An antibody Fv against a PDZ domain-containing protein from Nephilidae

The starting design is an antibody Fv modelled against a helix and neighbouring loops of a PDZ domain-containing protein from Nephilidae spiders.

Target: MSAKCIWVQLNGPPWGFRMKEEIKGDGASLVVSRVNSKGREQGLKEGDRVLSVNGQPTAEMTHADAQRVIRESSSGIELQIERYSI

Starting design: VH: QVQLVQSGAEVKETGESLNISCKVSGNSSTYYTVSWVRQMPGNGLEWMGRIFVGDSFTNYRPSFQGHVTISADKSTSTAYLQWRSLKASDTAMYYCARPVVVRIPGTGSSHLIFIWGQGTMVTVSS VL: EIVMTQSPLTLPVTPGAPASISCRSSQSLLDYDGYNYLDWYLQKPGQSPQLLIYLVSNRASGVPDRFSGSGSGTDFTLKISRVEAEDVGVYYCMQTLFDYDFGQGTRLEIK

This is the structural model for those sequences.
């Protein structure tokens, strides 16, 4: 099992995904919880851990802050995600 | 601007292998997908699956999993649909299709819509 | 997998008359973002499918305003206010929420 860091470009709202907070050990992470076809076509998958939004690390954000940054974007956003493969 | 050009019609016998192609031109994106859609004679359209050309990751409709192989060569921007052993029931028109972005008028919102190749007719005789 | 059911399957129309095509999905196509992920394609005789309407009601570039779409959730309608000879072909609804599923198609014919 290995993890990959992947850059995903999303081409405007609607963004095609939702996130949820997952608590593991002492920390929380933002995880893609649902992806529709638009999100999937652009390279997102359910279970992806969101590491940054437009270059800003999610470790420096609350879930509400990340949602706000995405919602306030009127054009494309760039996500960095971590994906595990078997 | 983006165009999909498919390989020519094929007439084959049961049990033969086949590889048909879809060349994407005019593409400015480094990341895109190609889907394959089957249309059996006198019937409607069926999405078969897709490939992410940049990394060759594939998704199949479950009914097609294991029956066909979708592949791509990113250096030539060409996607492929391959059968190891054709059946008479594989007789159909096969389209490739590629999502492109369209903007919703008066908004910053976008949607992905298909543009289509011209189709490849595959006829399999028993 | 979403079952898409169109009616009628064959639609003979007198030139100049209105036409209406129904599309019903087995699951709601309304996503949490407020959009209904339903597109309409037209396949003219001998041609590849071409986009007609996206996200229920948005006409694709070059599509005449006699074409309109409506609906929400599981029930969608394509209308042609005045059918012309060039409108002959097979009309497909397509859900785009969970991969892709097409309706069976509605063959529009001039009678």
């Amino acid at each position: 099992m290995s993890a990959k860091c992947i850059w995903v470009q999303l081409n405007g709202p609607p963004w095609g995904f939702r996130m949820k907070e997952e608590i593991k050990g002492d920390g929380a992470s933002l995880v893609v919880s649902r992806v529709n076809s638009k999100g999937r076509e652009q390279g997102l998958k359910e279970g992806d851990r969101v590491l940054s939004v437009n270059g800003q690390p999610t470790a420096e954000m609350t879930h509400a802050d990340a949602q706000r940054v995405i919602r306030e974007s009127s054009s494309g956003i760039e996500l960095q995600i971590e994906r595990y493969s078997i | 601007q983006v165009q999909l050009v498919q390989s020519g019609a094929e007439v084959k016998e049961t049990g033969e292998s086949l590889n048909i192609s879809c060349k994407v031109s005019g593409n400015s994106s480094t990341y895109y997908t190609v889907s394959w859609v089957r249309q059996m004679p006198g019937n409607g359209l069926e999405w078969m699956g897709r490939i992410f050309v940049g990394d060759s990751f594939t998704n199949y409709r479950p009914s097609f999993q294991g029956h066909v192989t979708i592949s791509a060569d990113k250096s030539t921007s060409t996607a492929y649909l391959q059968w190891r052993s054709l059946k008479a029931s594989d007789t159909a028109m096969y389209y490739c299709a590629r999502p492109v972005v369209v903007r919703i008028p008066g908004t910053g919102s976008s949607h992905l819509i298909f543009i289509w190749g011209q189709g490849t007719m595959v006829t399999v005789s028993s | 997998e979403i079952v898409m059911t169109q009616s009628p399957l064959t639609l003979p129309v007198t030139p100049g008359a209105p036409a209406s095509i129904s599309c019903r999905s087995s699951q709601s196509l309304l996503d949490y973002d407020g959009y209904n992920y339903l597109d309409w394609y037209l396949q003219k005789p001998g041609q590849s499918p071409q986009l007609l309407i996206y996200l229920v009601s948005n006409r694709a570039s070059g599509v005449p305003d006699r074409f309109s779409g409506s609906g929400s959730g599981t029930d969608f309608t394509l209308k042609i206010s005045r059918v012309e000879a060039e409108d002959v072909g097979v009309y497909y609804c397509m859900q785009t929420l969970f991969d892709y599923d097409f309706g069976q198609g509605t063959r529009l014919e001039i009678k």

Numbering runs sequentially along each chain rather than following an antibody scheme. All structures and binding changes here come from computer predictions of the interface, not from measurements.

On the target helix, Glu41 is surrounded by heavy-chain Thr33, Arg50, Phe52, Pro99 and Leu112 and light-chain Tyr100. Heavy-chain CDR3 also hydrogen bonds to the backbone of the target's Asn11–Pro14 loop. Light-chain CDR3 holds target Ser37 and Arg40, while light-chain CDR1 lies across target Pro14, Arg18, Arg34 and Asn36. Each variant is compared with the parent sequence, meaning the best design so far.

The first mutation is light-chain Tyr32Asp, in CDR1, where the tyrosine rests against target Arg18. Predicted binding is improved, and the variant becomes the parent sequence. The aspartate forms a salt bridge with Arg18. That pairing may contribute, though the gain could also come from removing the aromatic ring.

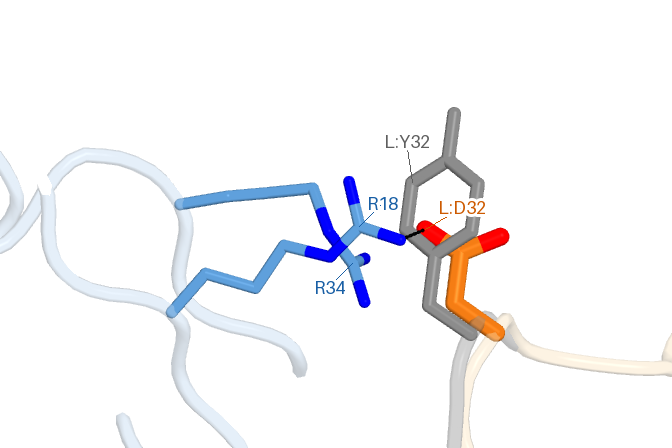
Light-chain Tyr32Asp with target Arg18 and Arg34, showing the old side chain in gray, the new one in orange and target residues in blue. Throughout, dashed lines are the polar contacts of just the one model drawn; the text follows the consensus of the predictions, so the two can differ.

Heavy-chain Ser109Arg replaces a CDR3 serine that hydrogen bonds to the backbone of target Pro13. This variant is predicted to bind more weakly and is dropped. The arginine only grazes Pro13, and neighbouring heavy-chain Ser110 loses its bond to the target Asn11 backbone. A long side chain probably disturbs the close fit between these loops.

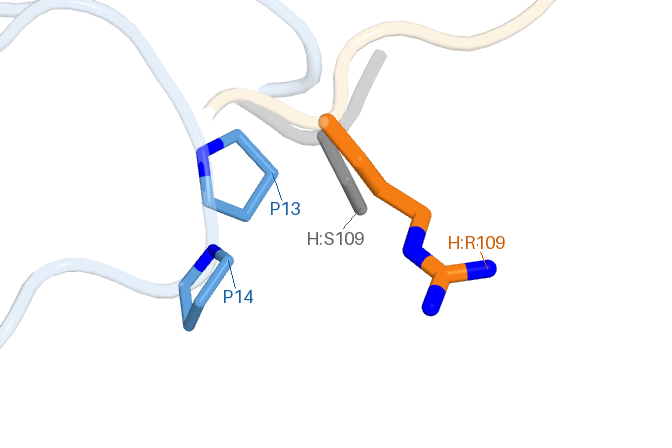
Heavy-chain Ser109Arg with target Pro13 and Pro14.

Light-chain Tyr35Arg changes a CDR1 ring that lies against target Pro14. Predicted binding is sharply reduced, so the tyrosine stays. Arginine still touches the proline but brings positive charge close to target Lys38. Repulsion, together with the loss of a flat surface well suited to proline, is the likely cost.

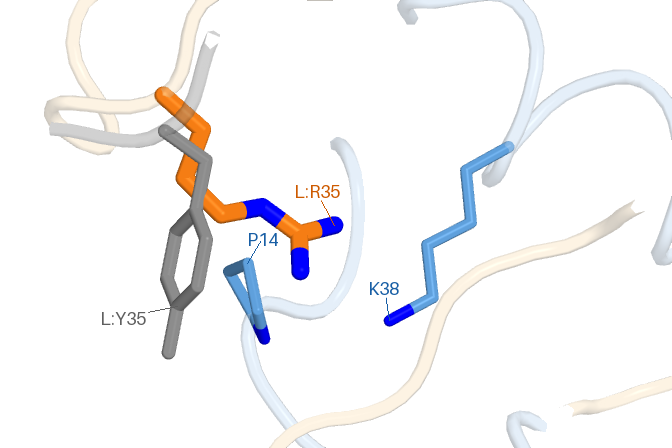
Light-chain Tyr35Arg with target Pro14 and Lys38.

In light-chain CDR3, Asp99Tyr replaces a residue with a salt bridge to target Arg40 and a backbone hydrogen bond to target Ser37. The mutation is predicted to diminish binding greatly and is discarded. The modelled complex is too uncertain to read, so lost charge and added bulk are only possible explanations.

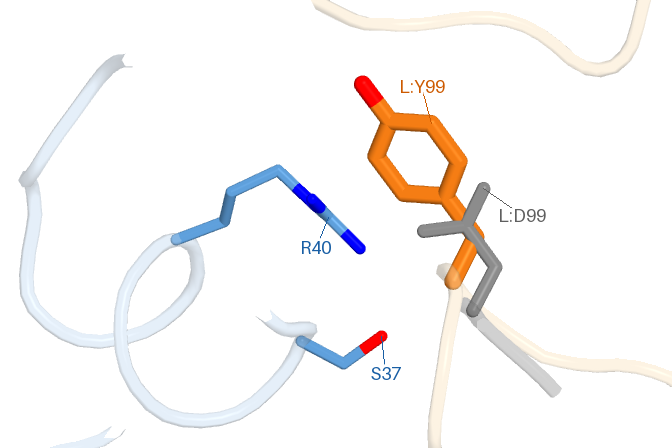
Light-chain Asp99Tyr with target Ser37 and Arg40.

Light-chain Tyr37Thr shortens a CDR1 residue that, in this parent sequence, only brushes target Pro14 and Asn36. The variant is predicted to bind far more weakly and is not kept. No reliable binding arrangement emerges. Such light contacts do not explain the drop, but the ring may fill space that supports the surrounding loops.

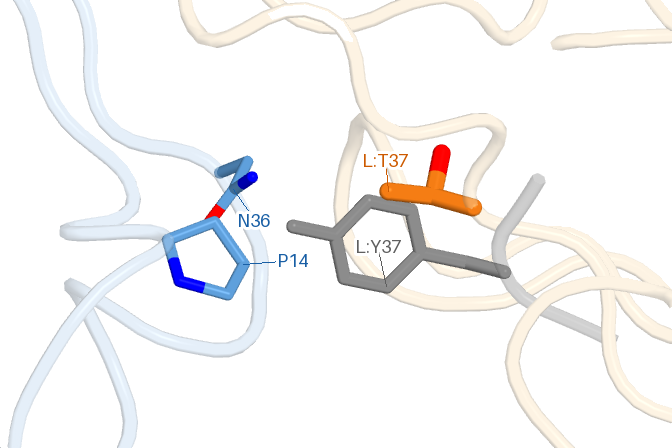
Light-chain Tyr37Thr with target Pro14 and Asn36.

Light-chain Asp99Leu revisits the aspartate that contacts target Ser37 and Arg40. Predicted binding is greatly reduced, and the parent sequence stands. The placement is again uncertain. Leucine is much closer to aspartate in size than tyrosine is, which suggests that polarity or charge matters here.

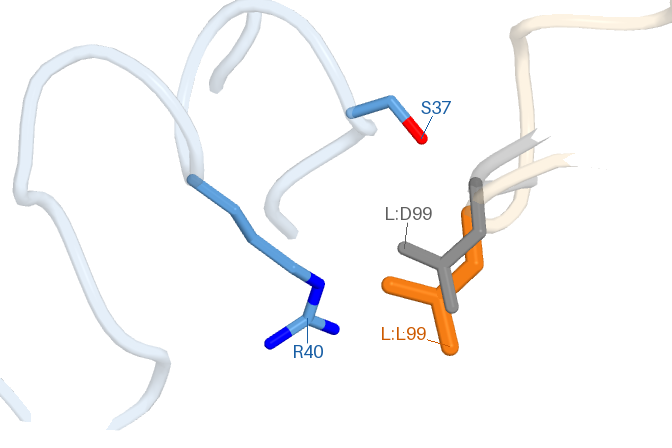
Light-chain Asp99Leu with target Ser37 and Arg40.

Heavy-chain Phe57Asp alters a CDR2 ring that leans on target Lys45. It is predicted to boost binding and is carried forward. The aspartate makes salt bridges with target Arg40 and Lys45, so an acid seems to suit this basic patch. Other contacts shift too: heavy-chain Asn59 gains a hydrogen bond to Arg40, while heavy-chain Ser109 loses its bond to target Pro13.

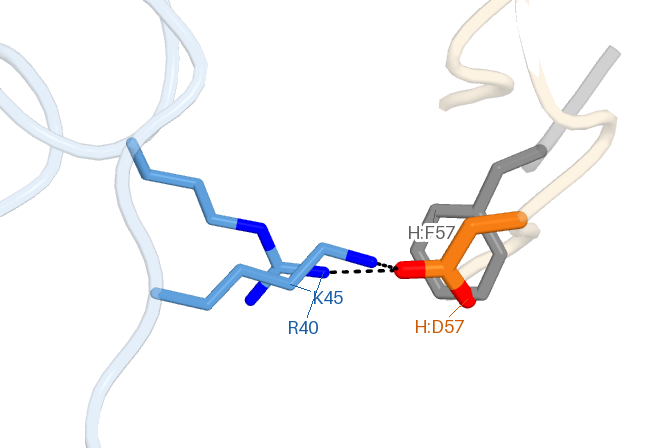
Heavy-chain Phe57Asp with target Arg40 and Lys45.

Heavy-chain Val101Ala trims a CDR3 residue that now nestles against target Lys38 and Gln42 and bonds through its backbone to target Asn11. Predicted binding is reduced, so valine is retained. Alanine keeps only a faint contact with Asn11, and heavy-chain Arg103 and Ser110 also lose contacts with that loop. Valine's branches probably help seat CDR3 between loop and helix.

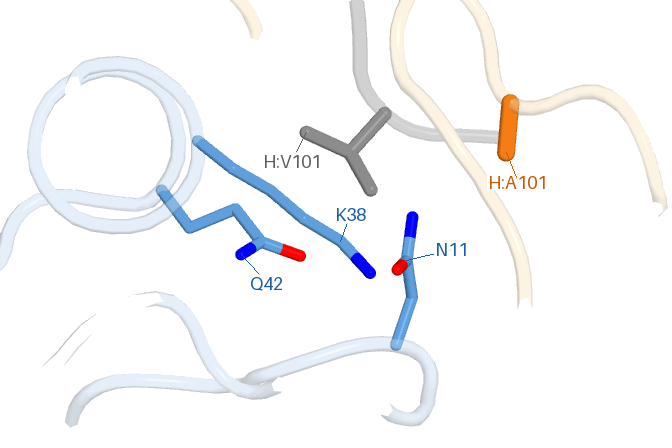
Heavy-chain Val101Ala with target Asn11, Lys38 and Gln42.

Heavy-chain Thr33Ser removes a methyl group from a CDR1 residue that both hydrogen bonds to and presses against target Glu41. The variant is predicted to bind more tightly and becomes the parent sequence. Serine keeps the hydrogen bond, heavy-chain Tyr31 gains contacts with target Arg40 and Gly43, and heavy-chain Arg50 no longer sits close to the like-charged Arg40. The smaller residue may let the helix settle more comfortably.

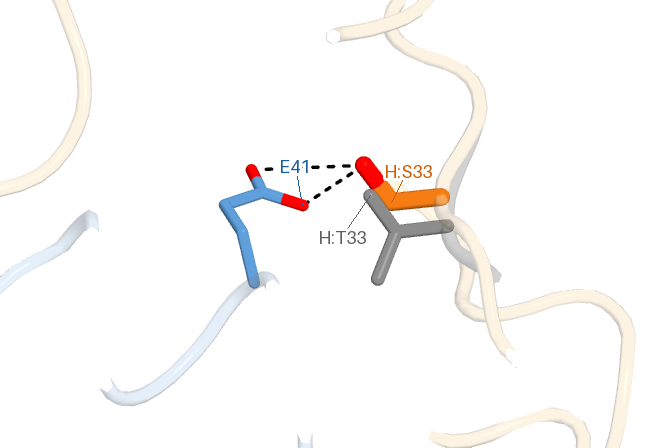
Heavy-chain Thr33Ser with target Glu41.

Light-chain Tyr100Arg replaces the CDR3 tyrosine that hydrogen bonds to target Glu41. Predicted binding is strongly reduced, and the variant is set aside. Arginine forms a salt bridge with Glu41 and a hydrogen bond to target Ser37, but heavy-chain Ser33 loses its bond to Glu41, and heavy-chain Tyr31 and Asp57 lose theirs to target Arg40. An attractive new pair apparently cannot pay for the disrupted network.

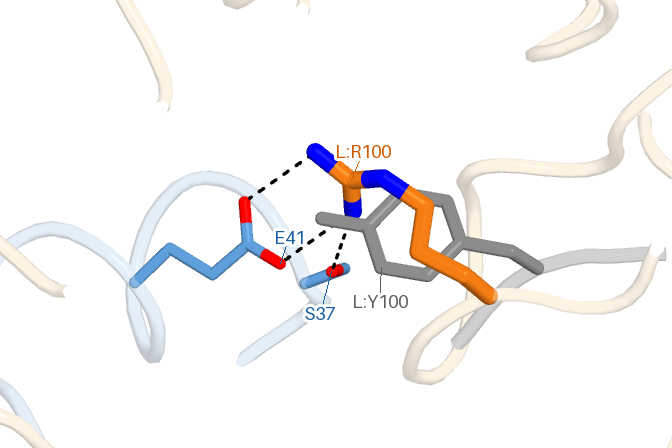
Light-chain Tyr100Arg with target Ser37 and Glu41.

Light-chain Phe98Ile changes a CDR3 residue that merely skims target Arg34 and Ser37. Predicted binding is essentially unchanged, so the parent sequence stays. Isoleucine still brushes Ser37, and the ring appears to contribute little at the interface.

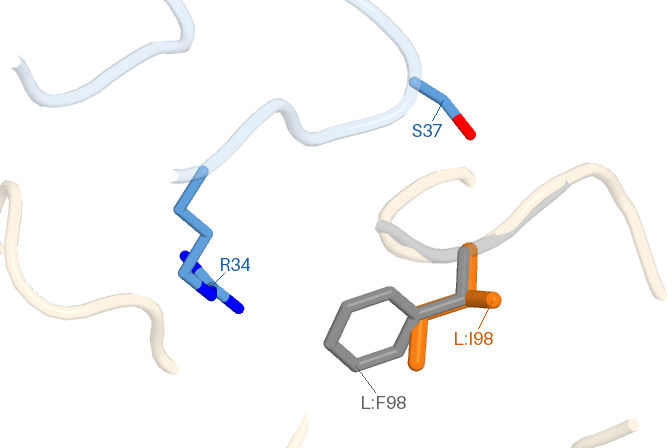
Light-chain Phe98Ile with target Arg34 and Ser37.

Light-chain Asp31Asn neutralises a CDR1 residue that has a salt bridge to target Arg34 and a hydrogen bond to target Asn36. Predicted binding is about the same, and the mutation is not adopted. Both bonds disappear, leaving slight contact with Asn36. They may be worth little because water competes well for exposed polar groups.

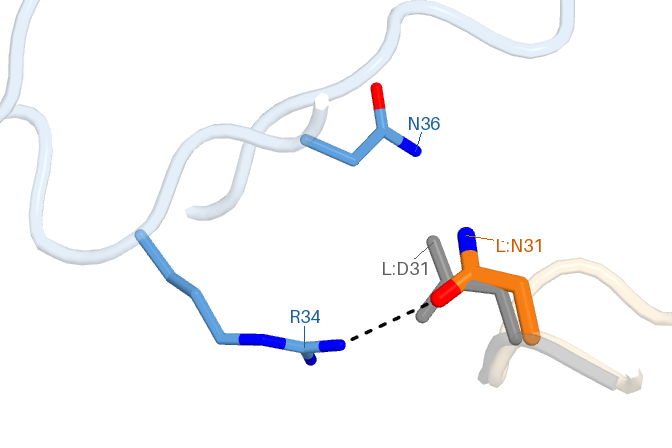
Light-chain Asp31Asn with target Arg34 and Asn36.

Heavy-chain Ser33Arg enlarges the serine bonded to target Glu41. This variant is predicted to bind much more weakly and is dropped. The arginine lies against Glu41 without forming a salt bridge and bonds to the target Arg40 backbone, while heavy-chain Phe52 loses contact with both residues. As the comparison of threonine with serine suggested, space here seems tight.

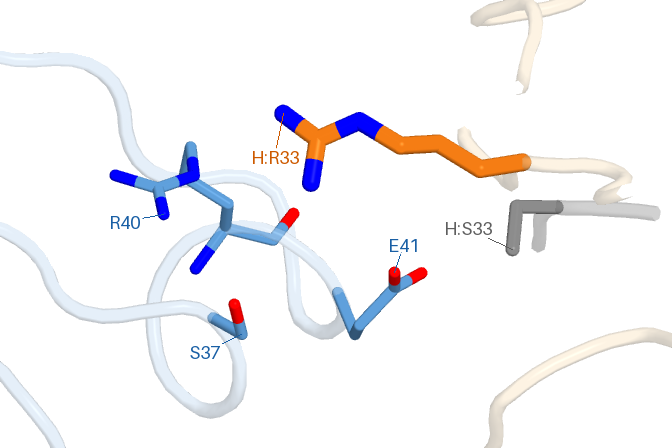
Heavy-chain Ser33Arg with target Ser37, Arg40 and Glu41.

Light-chain Tyr100Met removes the ring and the hydroxyl that bonds to target Glu41. It is predicted to diminish binding, so tyrosine remains. Methionine makes no lasting target contact, and heavy-chain Arg50 loses its salt bridge to Glu41. Both replacements suggest that tyrosine helps organise the contacts around this glutamate.

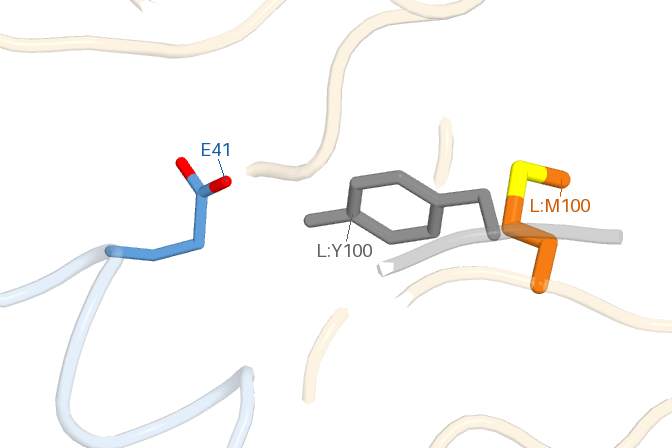
Light-chain Tyr100Met with target Glu41.

Light-chain Asp33Tyr changes a CDR1 residue resting on target Pro14. Predicted binding is reduced, and the aspartate is kept. The tyrosine contacts target Arg71 instead. Heavy-chain Asp55 gains salt bridges, but those from heavy-chain Arg50 and Asp57 to target Glu41 and Lys45 break, as does light-chain Asp31's to target Arg34. The larger residue may shift the whole Fv.

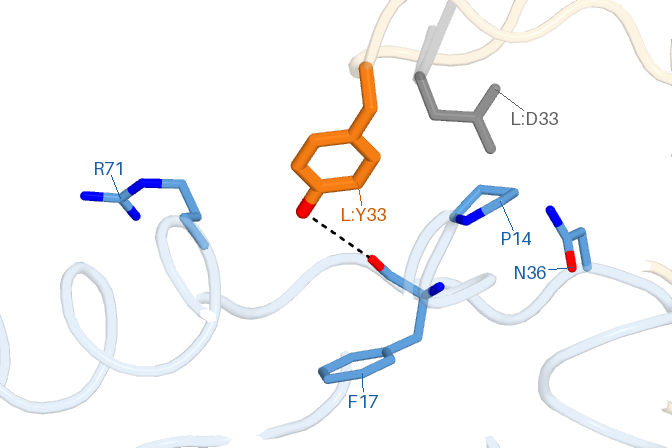
Light-chain Asp33Tyr with target Pro14, Phe17, Asn36 and Arg71.

Light-chain Tyr37His replaces a tyrosine that now hydrogen bonds to target Asn36. Predicted binding is effectively unchanged, and the parent sequence is retained. Histidine only lightly touches target Pro14 and Asn36. Since histidine is tolerated where threonine was not, a ring probably matters more than that hydrogen bond.

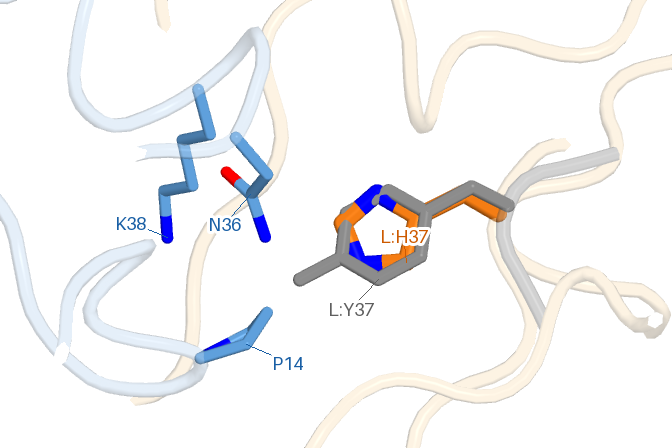
Light-chain Tyr37His with target Pro14, Asn36 and Lys38.

Light-chain Asp32Arg reverses the charge of a residue that now lies against target Arg18 and forms salt bridges with it and target Arg34. Predicted binding is about the same, so aspartate stays. The new arginine rests against Arg18 despite their like charges. The contacts do not explain this tolerance, and it cautions against crediting the Tyr32Asp gain to charge pairing alone.

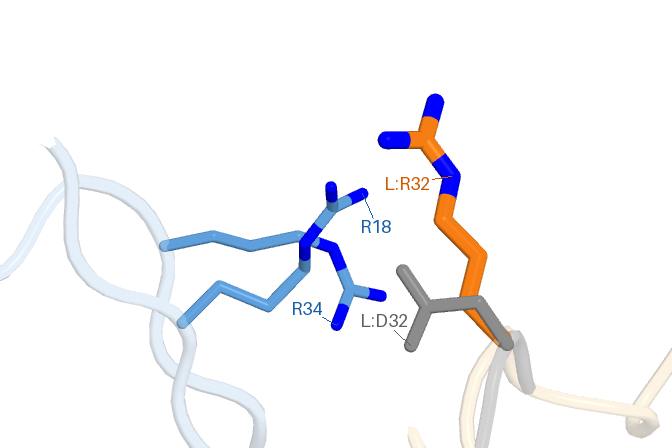
Light-chain Asp32Arg with target Arg18 and Arg34.

The best design combines light-chain Tyr32Asp with heavy-chain Phe57Asp + Thr33Ser. It is predicted to bind far more tightly than the starting design, and its interface is modelled with confidence.

Final design: VH: QVQLVQSGAEVKETGESLNISCKVSGNSSTYYSVSWVRQMPGNGLEWMGRIFVGDSDTNYRPSFQGHVTISADKSTSTAYLQWRSLKASDTAMYYCARPVVVRIPGTGSSHLIFIWGQGTMVTVSS VL: EIVMTQSPLTLPVTPGAPASISCRSSQSLLDDDGYNYLDWYLQKPGQSPQLLIYLVSNRASGVPDRFSGSGSGTDFTLKISRVEAEDVGVYYCMQTLFDYDFGQGTRLEIK

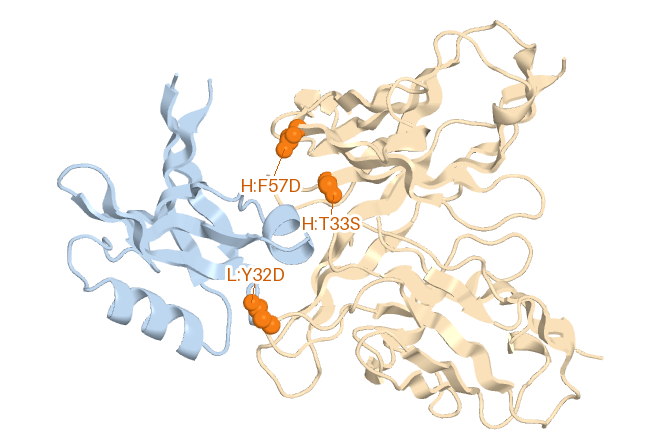
The final complex, with the target in pale blue, the binder in pale orange and side chains that differ from the start as orange spheres.

The predictions favor a binder that surrounds target Glu41 without crowding it: a small serine at heavy-chain 33 and tyrosine at light-chain 100, alongside the untested heavy-chain Arg50 and Phe52. They favor an acid at heavy-chain 57, facing target Arg40 and Lys45. Light-chain 99 also prefers aspartate, although its final contact is through the backbone to target Ser37. Along the target's Asn11–Pro14 loop, they favor valine at heavy-chain 101, serine at heavy-chain 109, aspartate over tyrosine at light-chain 33 and tyrosine at light-chain 35, with a ring at light-chain 37 near target Asn36.

Light-chain 31 and 98 tolerate the conservative changes tried, and light-chain 32 accepts either charge, with aspartate favored over tyrosine. The predictions disfavor hydrophobic replacements at light-chain 99, shrinking light-chain 37 to threonine or heavy-chain 101 to alanine, and placing arginine at heavy-chain 33 or 109 or light-chain 35 or 100, even where it offers a new salt bridge.